Picture one tyrosine on a helical surface otherwise crowded with lysine, arginine and glutamate. What should a binder place beside it, and what beside the charges? The target is a CopG family transcriptional regulator from Euryarchaeota, possibly just one domain of it. The binder is a nanobody. Every structure and outcome here is computed by a model; none is measured in a laboratory.

Target: MFRKDSRSRTKRVRKLDMNRVKDFKWELDQILKELPESVKGNIKGSVYAKASKLGIKETKEFIIQKEKEGIISEEMGRKIVKLLYRYARYRS

Starting nanobody: QVQLQESGGGLVQAGGSLRLSCTASGRTLSLNSMGWFRQAPGKDREFVAAIDLILDTTDNAGSVKGRFTISRDNAKNTVYLQMNSLKPEDTAVYYCAASESDDRFTESTVNYWGQGTQVTVSS

Here is the predicted structure of the unmutated complex.
């Protein structure tokens, strides 16, 4: 019997640990506390979506871009990146 | 996009100490790790020590373990290599290195190099 085989097609990358989302979101909110609400909401949504679906590397690139654009400070960016890696695990 | 500047090299007697500094400038948020390599005359460049800028964990080559300590200033983009109990075989050009990679800190994963600073340990 044969069938279509998806082996080697699923890639495990470093993504947000879905068992720790509540704590991650709370800490992210504290880091972004001083930003205007619309900016904060946009960053929180993008970070969560990218970290959960794409990976930590892609999310870090997003944060770097926001720091480059002046939307977040370098200090804020460093805190977010540290948070991303603290809450990451390898998964698909 | 990142520039590295070393300082602190020089001449020291065996058993002495030196502290090397490396300051990163430019777009340093991209960096995951920084560290040091060294190259003695006629030898390949070798790993000395590294620090993970995100987790603050460190790694040292076996030959310098217990004698060299890598650290950093949390408020600045500066990494330090404290070199104690120096031996003549520590004589080399010391290069600051920085990597944007999540992979192990090796010569092949380094993205940025300093120009190097000479350390000479006399007997």

Numbering simply counts along each chain. The tyrosine is the target's Y85. In the starting model, the binder's D102, in CDR3, packs against Y85 and hydrogen-bonds to it, while I54, in CDR2, rests on Y85, V81 and K82. CDR1 covers the neighboring stretch: L29 lies against I64, E67, G77 and R78, T28 bonds to R78, and S30 and N32 both reach K60. This nanobody is the first parent. Each mutant is compared with the parent of its moment, and replaces it only if it is predicted to bind better.

Q: Hypothetically, would L31Q make this binder worse at binding the target or better?

A: Worse, the model predicts, so the parent stays. L31 sits in CDR1 and only grazes the target's K60. Q31 has no placement the model trusts. The swap trades a greasy side chain for a polar one, which may be the trouble, but so slight a contact explains little.

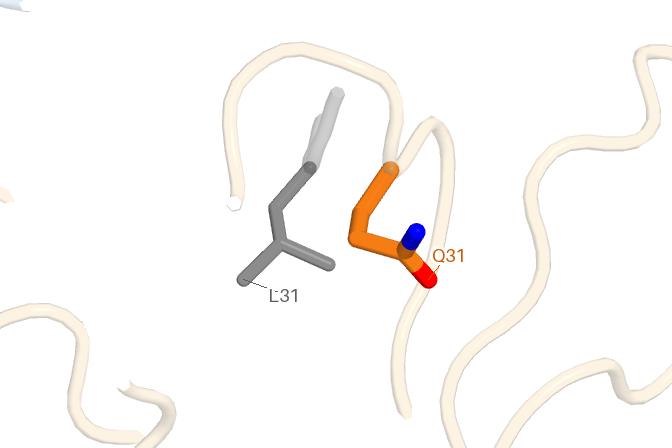
L31Q in close-up, old side chain gray and new one orange, with no target residue near enough to be drawn. These views use one predicted model apiece and draw its polar contacts as dashes; the text follows the consensus of the predictions, so the two can differ.

Q: I only have budget for variants that improve binding. Does the triple mutant L31I, L53W, N111A qualify?

A: It doesn't; predicted binding is flat, and the parent stays. In CDR2, L53 just brushes K82, whereas W53 lies against R78, perhaps because a broad aromatic ring suits an arginine. I31 makes only a faint contact with R78, and position 111, in CDR3, has no steady contact before or after. With three swaps at once, a gain from one could be hidden by a cost from another.

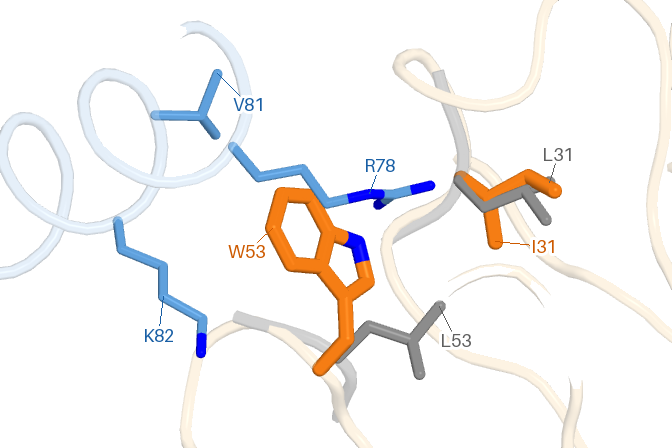
L53W and L31I in close-up, with the target's R78, V81 and K82.

Q: Please let me know whether L29S, L31F and D102S, made together, tend to improve or spoil binding.

A: They tend to spoil it, and by a large predicted margin; the parent stays. In the parent, L29 packs among I64, E67, G77 and R78, and D102 holds Y85. None of the replacements is placed with confidence. Serine is too small and polar to replace leucine's greasy surface, and it lacks aspartate's charge. Either loss might matter, and this mutant can't say which does.

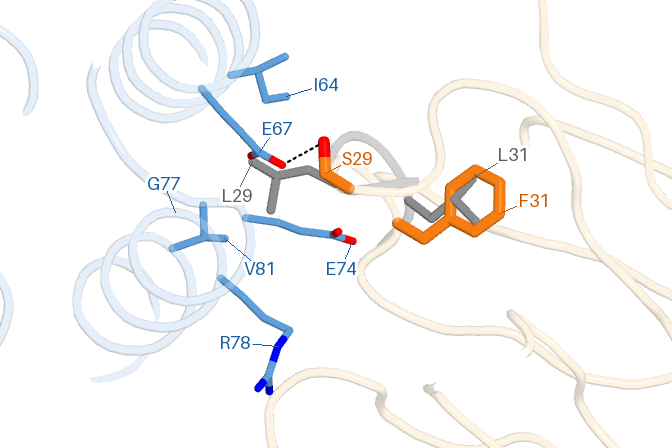
L29S and L31F in close-up, with the target's I64, E67, E74, G77, R78 and V81.

Q: In the computational model, do D56Q, E100G and D102Q together tighten or loosen the complex?

A: They loosen it greatly, by prediction, and the parent is unchanged. D56, in CDR2, and E100, in CDR3, each touch a lysine lightly, K82 and K60 respectively, while D102 has the firmer hold, on K57 and Y85. The mutant removes three negative charges from a binder facing several lysines, a plausible reason for the fall. The blame can't be divided among the three.

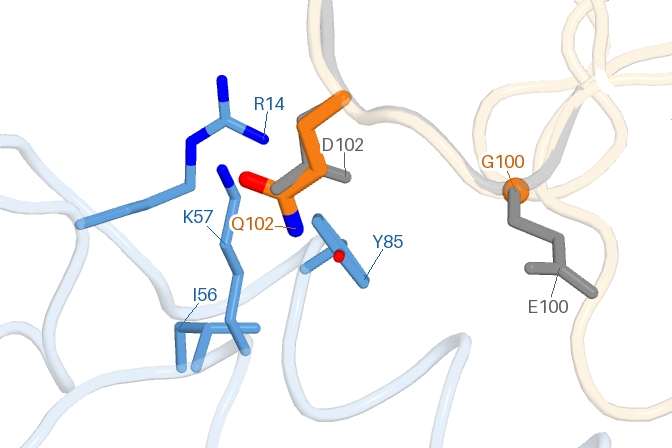
D102Q and E100G laid onto the parent's pose, with the target's R14, I56, K57 and Y85.

Q: Hypothetically, would T28W make the binder worse or better?

A: Far worse, the model says, so T28 stays in the parent. This CDR1 threonine hydrogen-bonds to R78, and the model finds no dependable position for W28. Tryptophan is much bulkier and lacks threonine's hydroxyl, so lost room, a lost bond or both could be responsible.

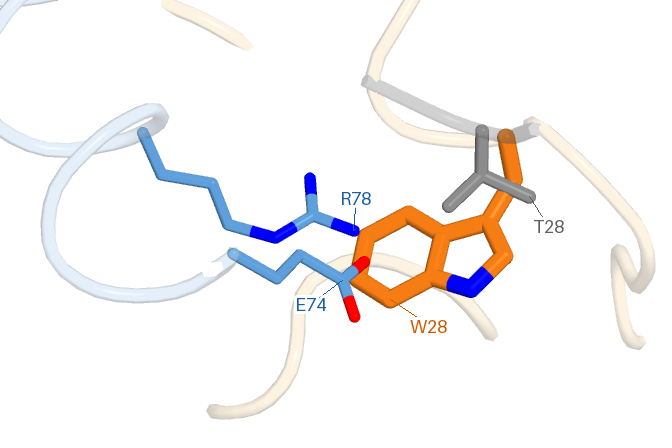
T28W laid onto the parent's pose, with the target's E74 and R78.

Q: The budget still covers only improvements. Does L29G qualify?

A: It doesn't; predicted binding drops sharply, and the parent keeps L29. Here the swap stands alone, so the drop belongs to position 29. Leucine packs on I64, E67, G77 and R78; glycine has no side chain to do so. The likely reason is that lost greasy surface.

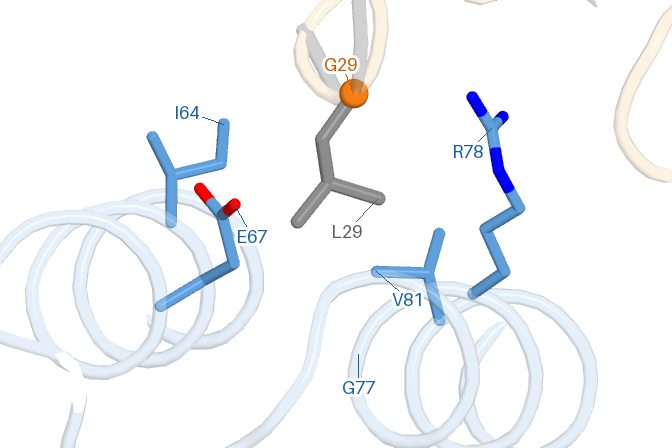
L29G laid onto the parent's pose, with the target's I64, E67, G77, R78 and V81.

Q: I'd be glad to know whether N32D tends to improve or spoil binding.

A: It tends to spoil it, according to the model, and the parent stays. N32, in CDR1, hydrogen-bonds to K60. An acid beside a lysine sounds attractive, yet D32 gets no reliable placement. Charge alone would have suggested the opposite result, so the contacts leave this one unexplained.

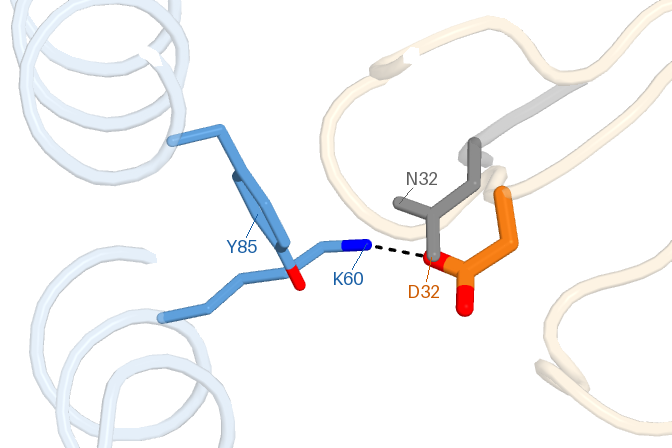
N32D in close-up, with the target's K60 and Y85.

Q: In the model, does S30D tighten or loosen the complex?

A: It loosens it, with a large predicted loss, so S30 remains in the parent. S30 also meets K60, but through its backbone, not its side chain. The swap therefore doesn't delete the bonding group itself. Perhaps the larger, charged side chain disturbs the loop, though the contacts don't show that.

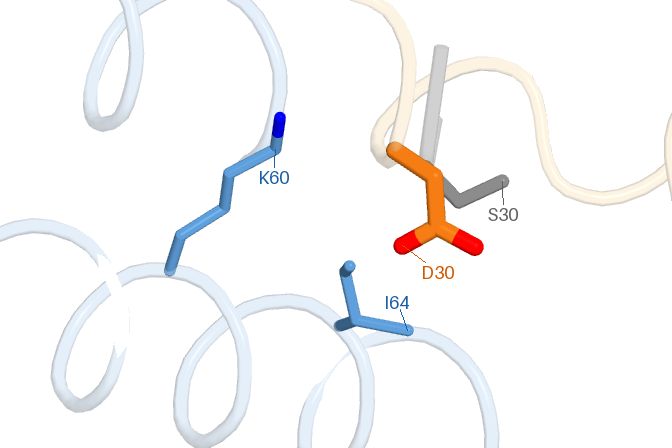
S30D in close-up, with the target's K60 and I64.

Q: Hypothetically, would L53F, I54V and D102Y together make binding worse or better?

A: Worse, by prediction, and the parent stays. I54 packs on V81, K82 and Y85, D102 on K57 and Y85, and L53 scarcely meets K82. All three new side chains lack a trusted position. Tyrosine gives up aspartate's negative charge, a possible cause, but the mutant doesn't separate that from the two CDR2 swaps.

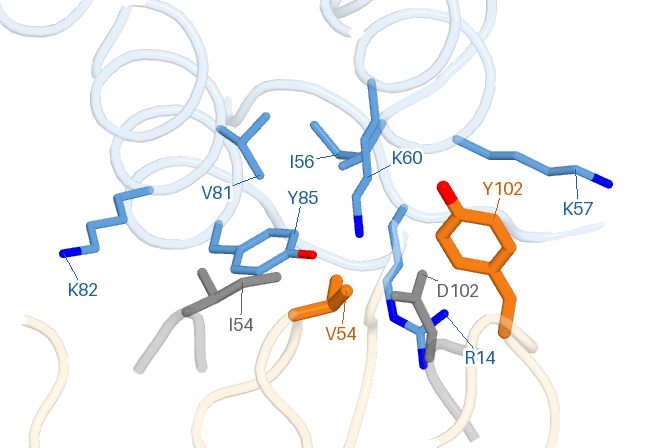
D102Y and I54V in close-up, with the target's R14, I56, K57, K60, V81, K82 and Y85.

Q: Does R27K earn a place in a budget reserved for improvements?

A: It doesn't; predicted binding is level with the parent, which stays. R27, in CDR1, packs on the target's K68, and K27 loses that contact. Meanwhile the binder's framework residue N77 gains a hydrogen bond to E74. The two changes may offset each other, and the positive charge at 27 is kept.

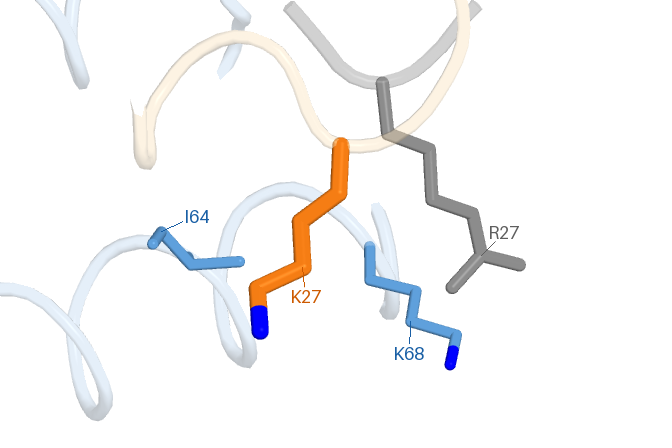
R27K in close-up, with the target's I64 and K68.

Q: Could you tell me whether L53W, on its own, tends to improve or spoil binding?

A: It tends to improve it, the model predicts, so W53 is carried into a new parent. L53 had only a glancing contact with K82; W53 packs on R78, where a large aromatic surface plausibly suits the arginine. Elsewhere, R27 leaves K68 and forms a salt bridge with E61, and N77 bonds to E74. The same tryptophan was in the flat triple mutant, so its companions there may have masked its benefit.

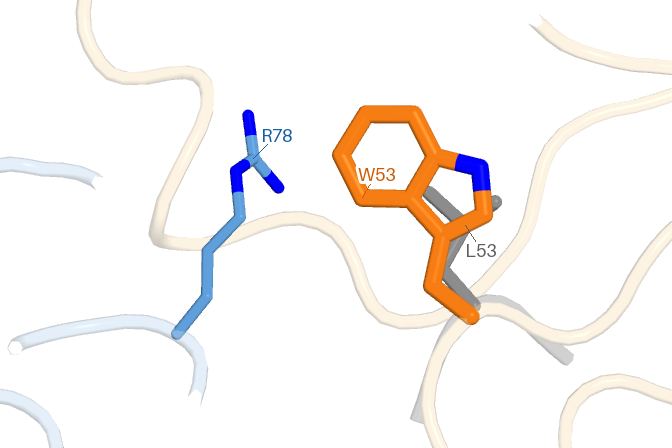
L53W in close-up, with the target's R78.

Q: In the computational model, does E100D tighten or loosen the complex?

A: It tightens it, by prediction, and D100 joins W53 in the parent. The contact hardly explains why: both E100 and D100 only skim K60. The swap keeps the negative charge and shortens the side chain, so a subtle effect on CDR3 is possible but not shown.

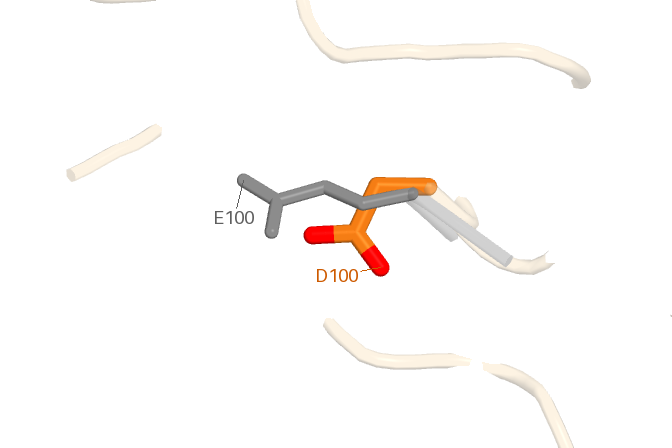
E100D in close-up, with no target residue near enough to be drawn.

Q: Hypothetically, would L31I, S33A and T57S together make this binder worse or better?

A: Neither better nor worse, the model says; the parent stays. Residue 31 keeps its backbone hydrogen bond to R78, and positions 33, in CDR1, and 57, in CDR2, have no steady contact either way. These are modest changes in size, which fits a flat result. One new feature is the framework's R72 coming close to K82, two positive charges that should repel.

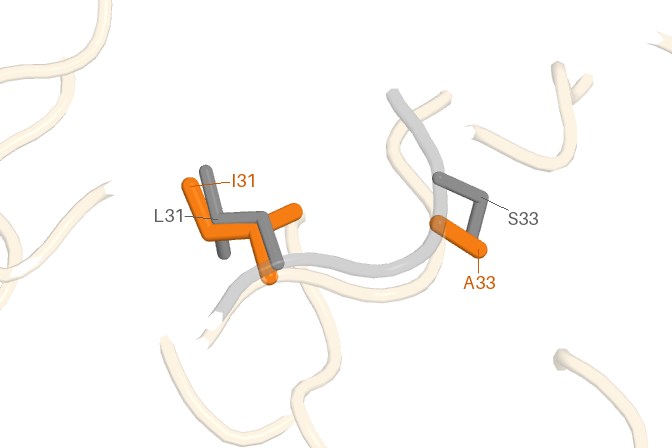
L31I and S33A in close-up, with no target residue near enough to be drawn.

Q: Does the mutant L31I, S33A, V110A qualify for the improvements-only budget?

A: It qualifies; predicted binding goes up, and all three swaps enter the parent. The contacts don't say why. I31 exchanges its backbone bond to R78 for a light touch, R72 again nears K82, and positions 33 and 110, the latter in CDR3, meet nothing steadily. The previous mutant shared L31I and S33A, so the difference lies in gaining V110A, omitting T57S, or both.

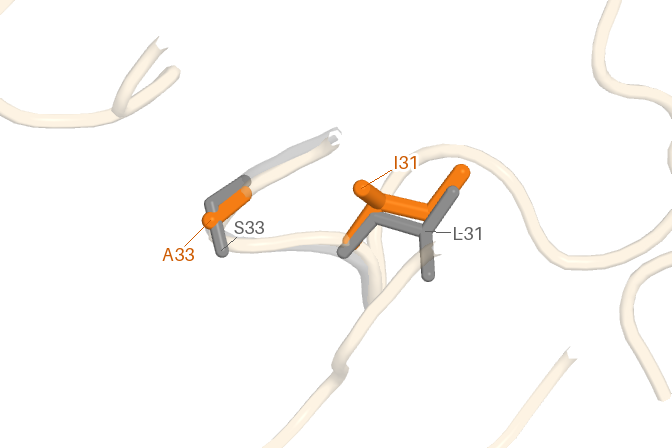
L31I and S33A in close-up, from the mutant that also carries V110A, with no target residue near enough to be drawn.

Q: I would appreciate knowing whether R27S, D56W and D102Y together tend to improve or spoil binding.

A: They tend to spoil it badly, by prediction, and the parent stays. In this parent, R27 pairs with E61 and packs on I64, D56 forms a salt bridge with K82, and D102 holds Y85. Serine, tryptophan and tyrosine can't supply those charges, which probably contributes. How much each swap costs remains unknown.

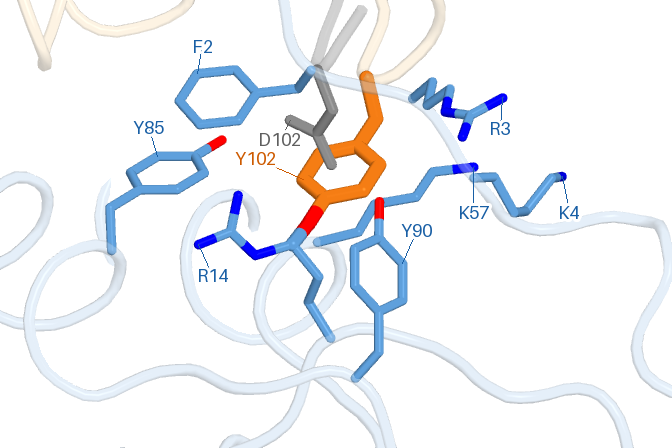
D102Y in close-up, with the target's F2, R3, K4, R14, K57, Y85 and Y90.

Q: In the model, does D56S tighten or loosen the complex?

A: It loosens it, with a large predicted loss, so D56 stays. Only one residue changes, so the loss can be assigned to this position. D56 makes a salt bridge with the target's K82; serine is neutral and can't. Losing that charge pairing is the likeliest reason.

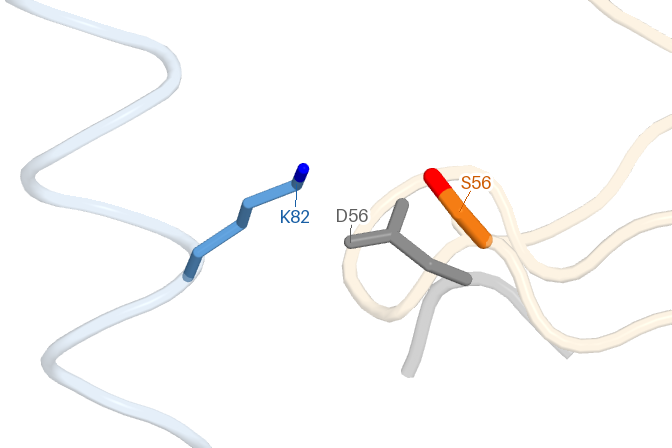
D56S laid onto the parent's pose, with the target's K82.

The overall best is therefore the parent carrying L31I, S33A, L53W, E100D and V110A. It is predicted to bind far better than the starting nanobody, though the model is only moderately confident in its interface.

Final nanobody: QVQLQESGGGLVQAGGSLRLSCTASGRTLSINAMGWFRQAPGKDREFVAAIDWILDTTDNAGSVKGRFTISRDNAKNTVYLQMNSLKPEDTAVYYCAASDSDDRFTESTANYWGQGTQVTVSS

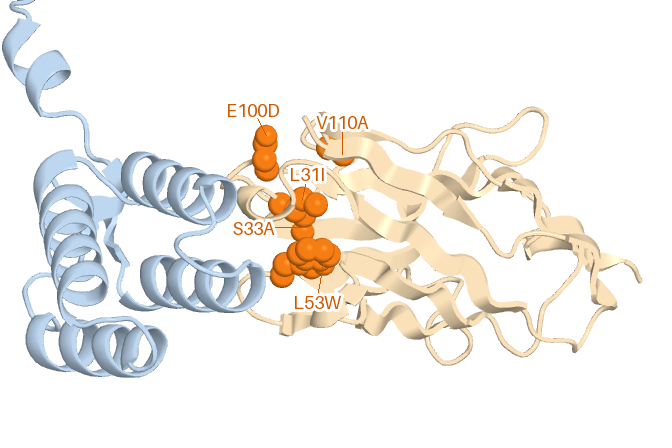
The whole final complex, target pale blue and nanobody pale orange, with the side chains that differ from the start as orange spheres.

So what does this target want from a binder? The predictions favor a greasy leucine at 29, set among I64, E67, E74, G77 and R78, and a small polar threonine at 28, near E74 and R78. Around K60 they favor neutral S30 and N32 over aspartate, even though an acid might look natural there. They favor tryptophan at 53, against R78, and an acid at 56, facing K82.

D102, at Y85, looks worth keeping, but every swap tried there came with others, so its own share is unproven. At 27, lysine is tolerated in the starting nanobody; the later salt bridge between R27 and E61 argues for caution, not certainty. At 31, isoleucine is acceptable in company, while glutamine is not favored. The gain from E100D has no clear contact behind it.

What to avoid, on these predictions, is bulk at 28, a missing side chain at 29 and a lost negative charge at 56. R72 near K82 remains an untested weakness.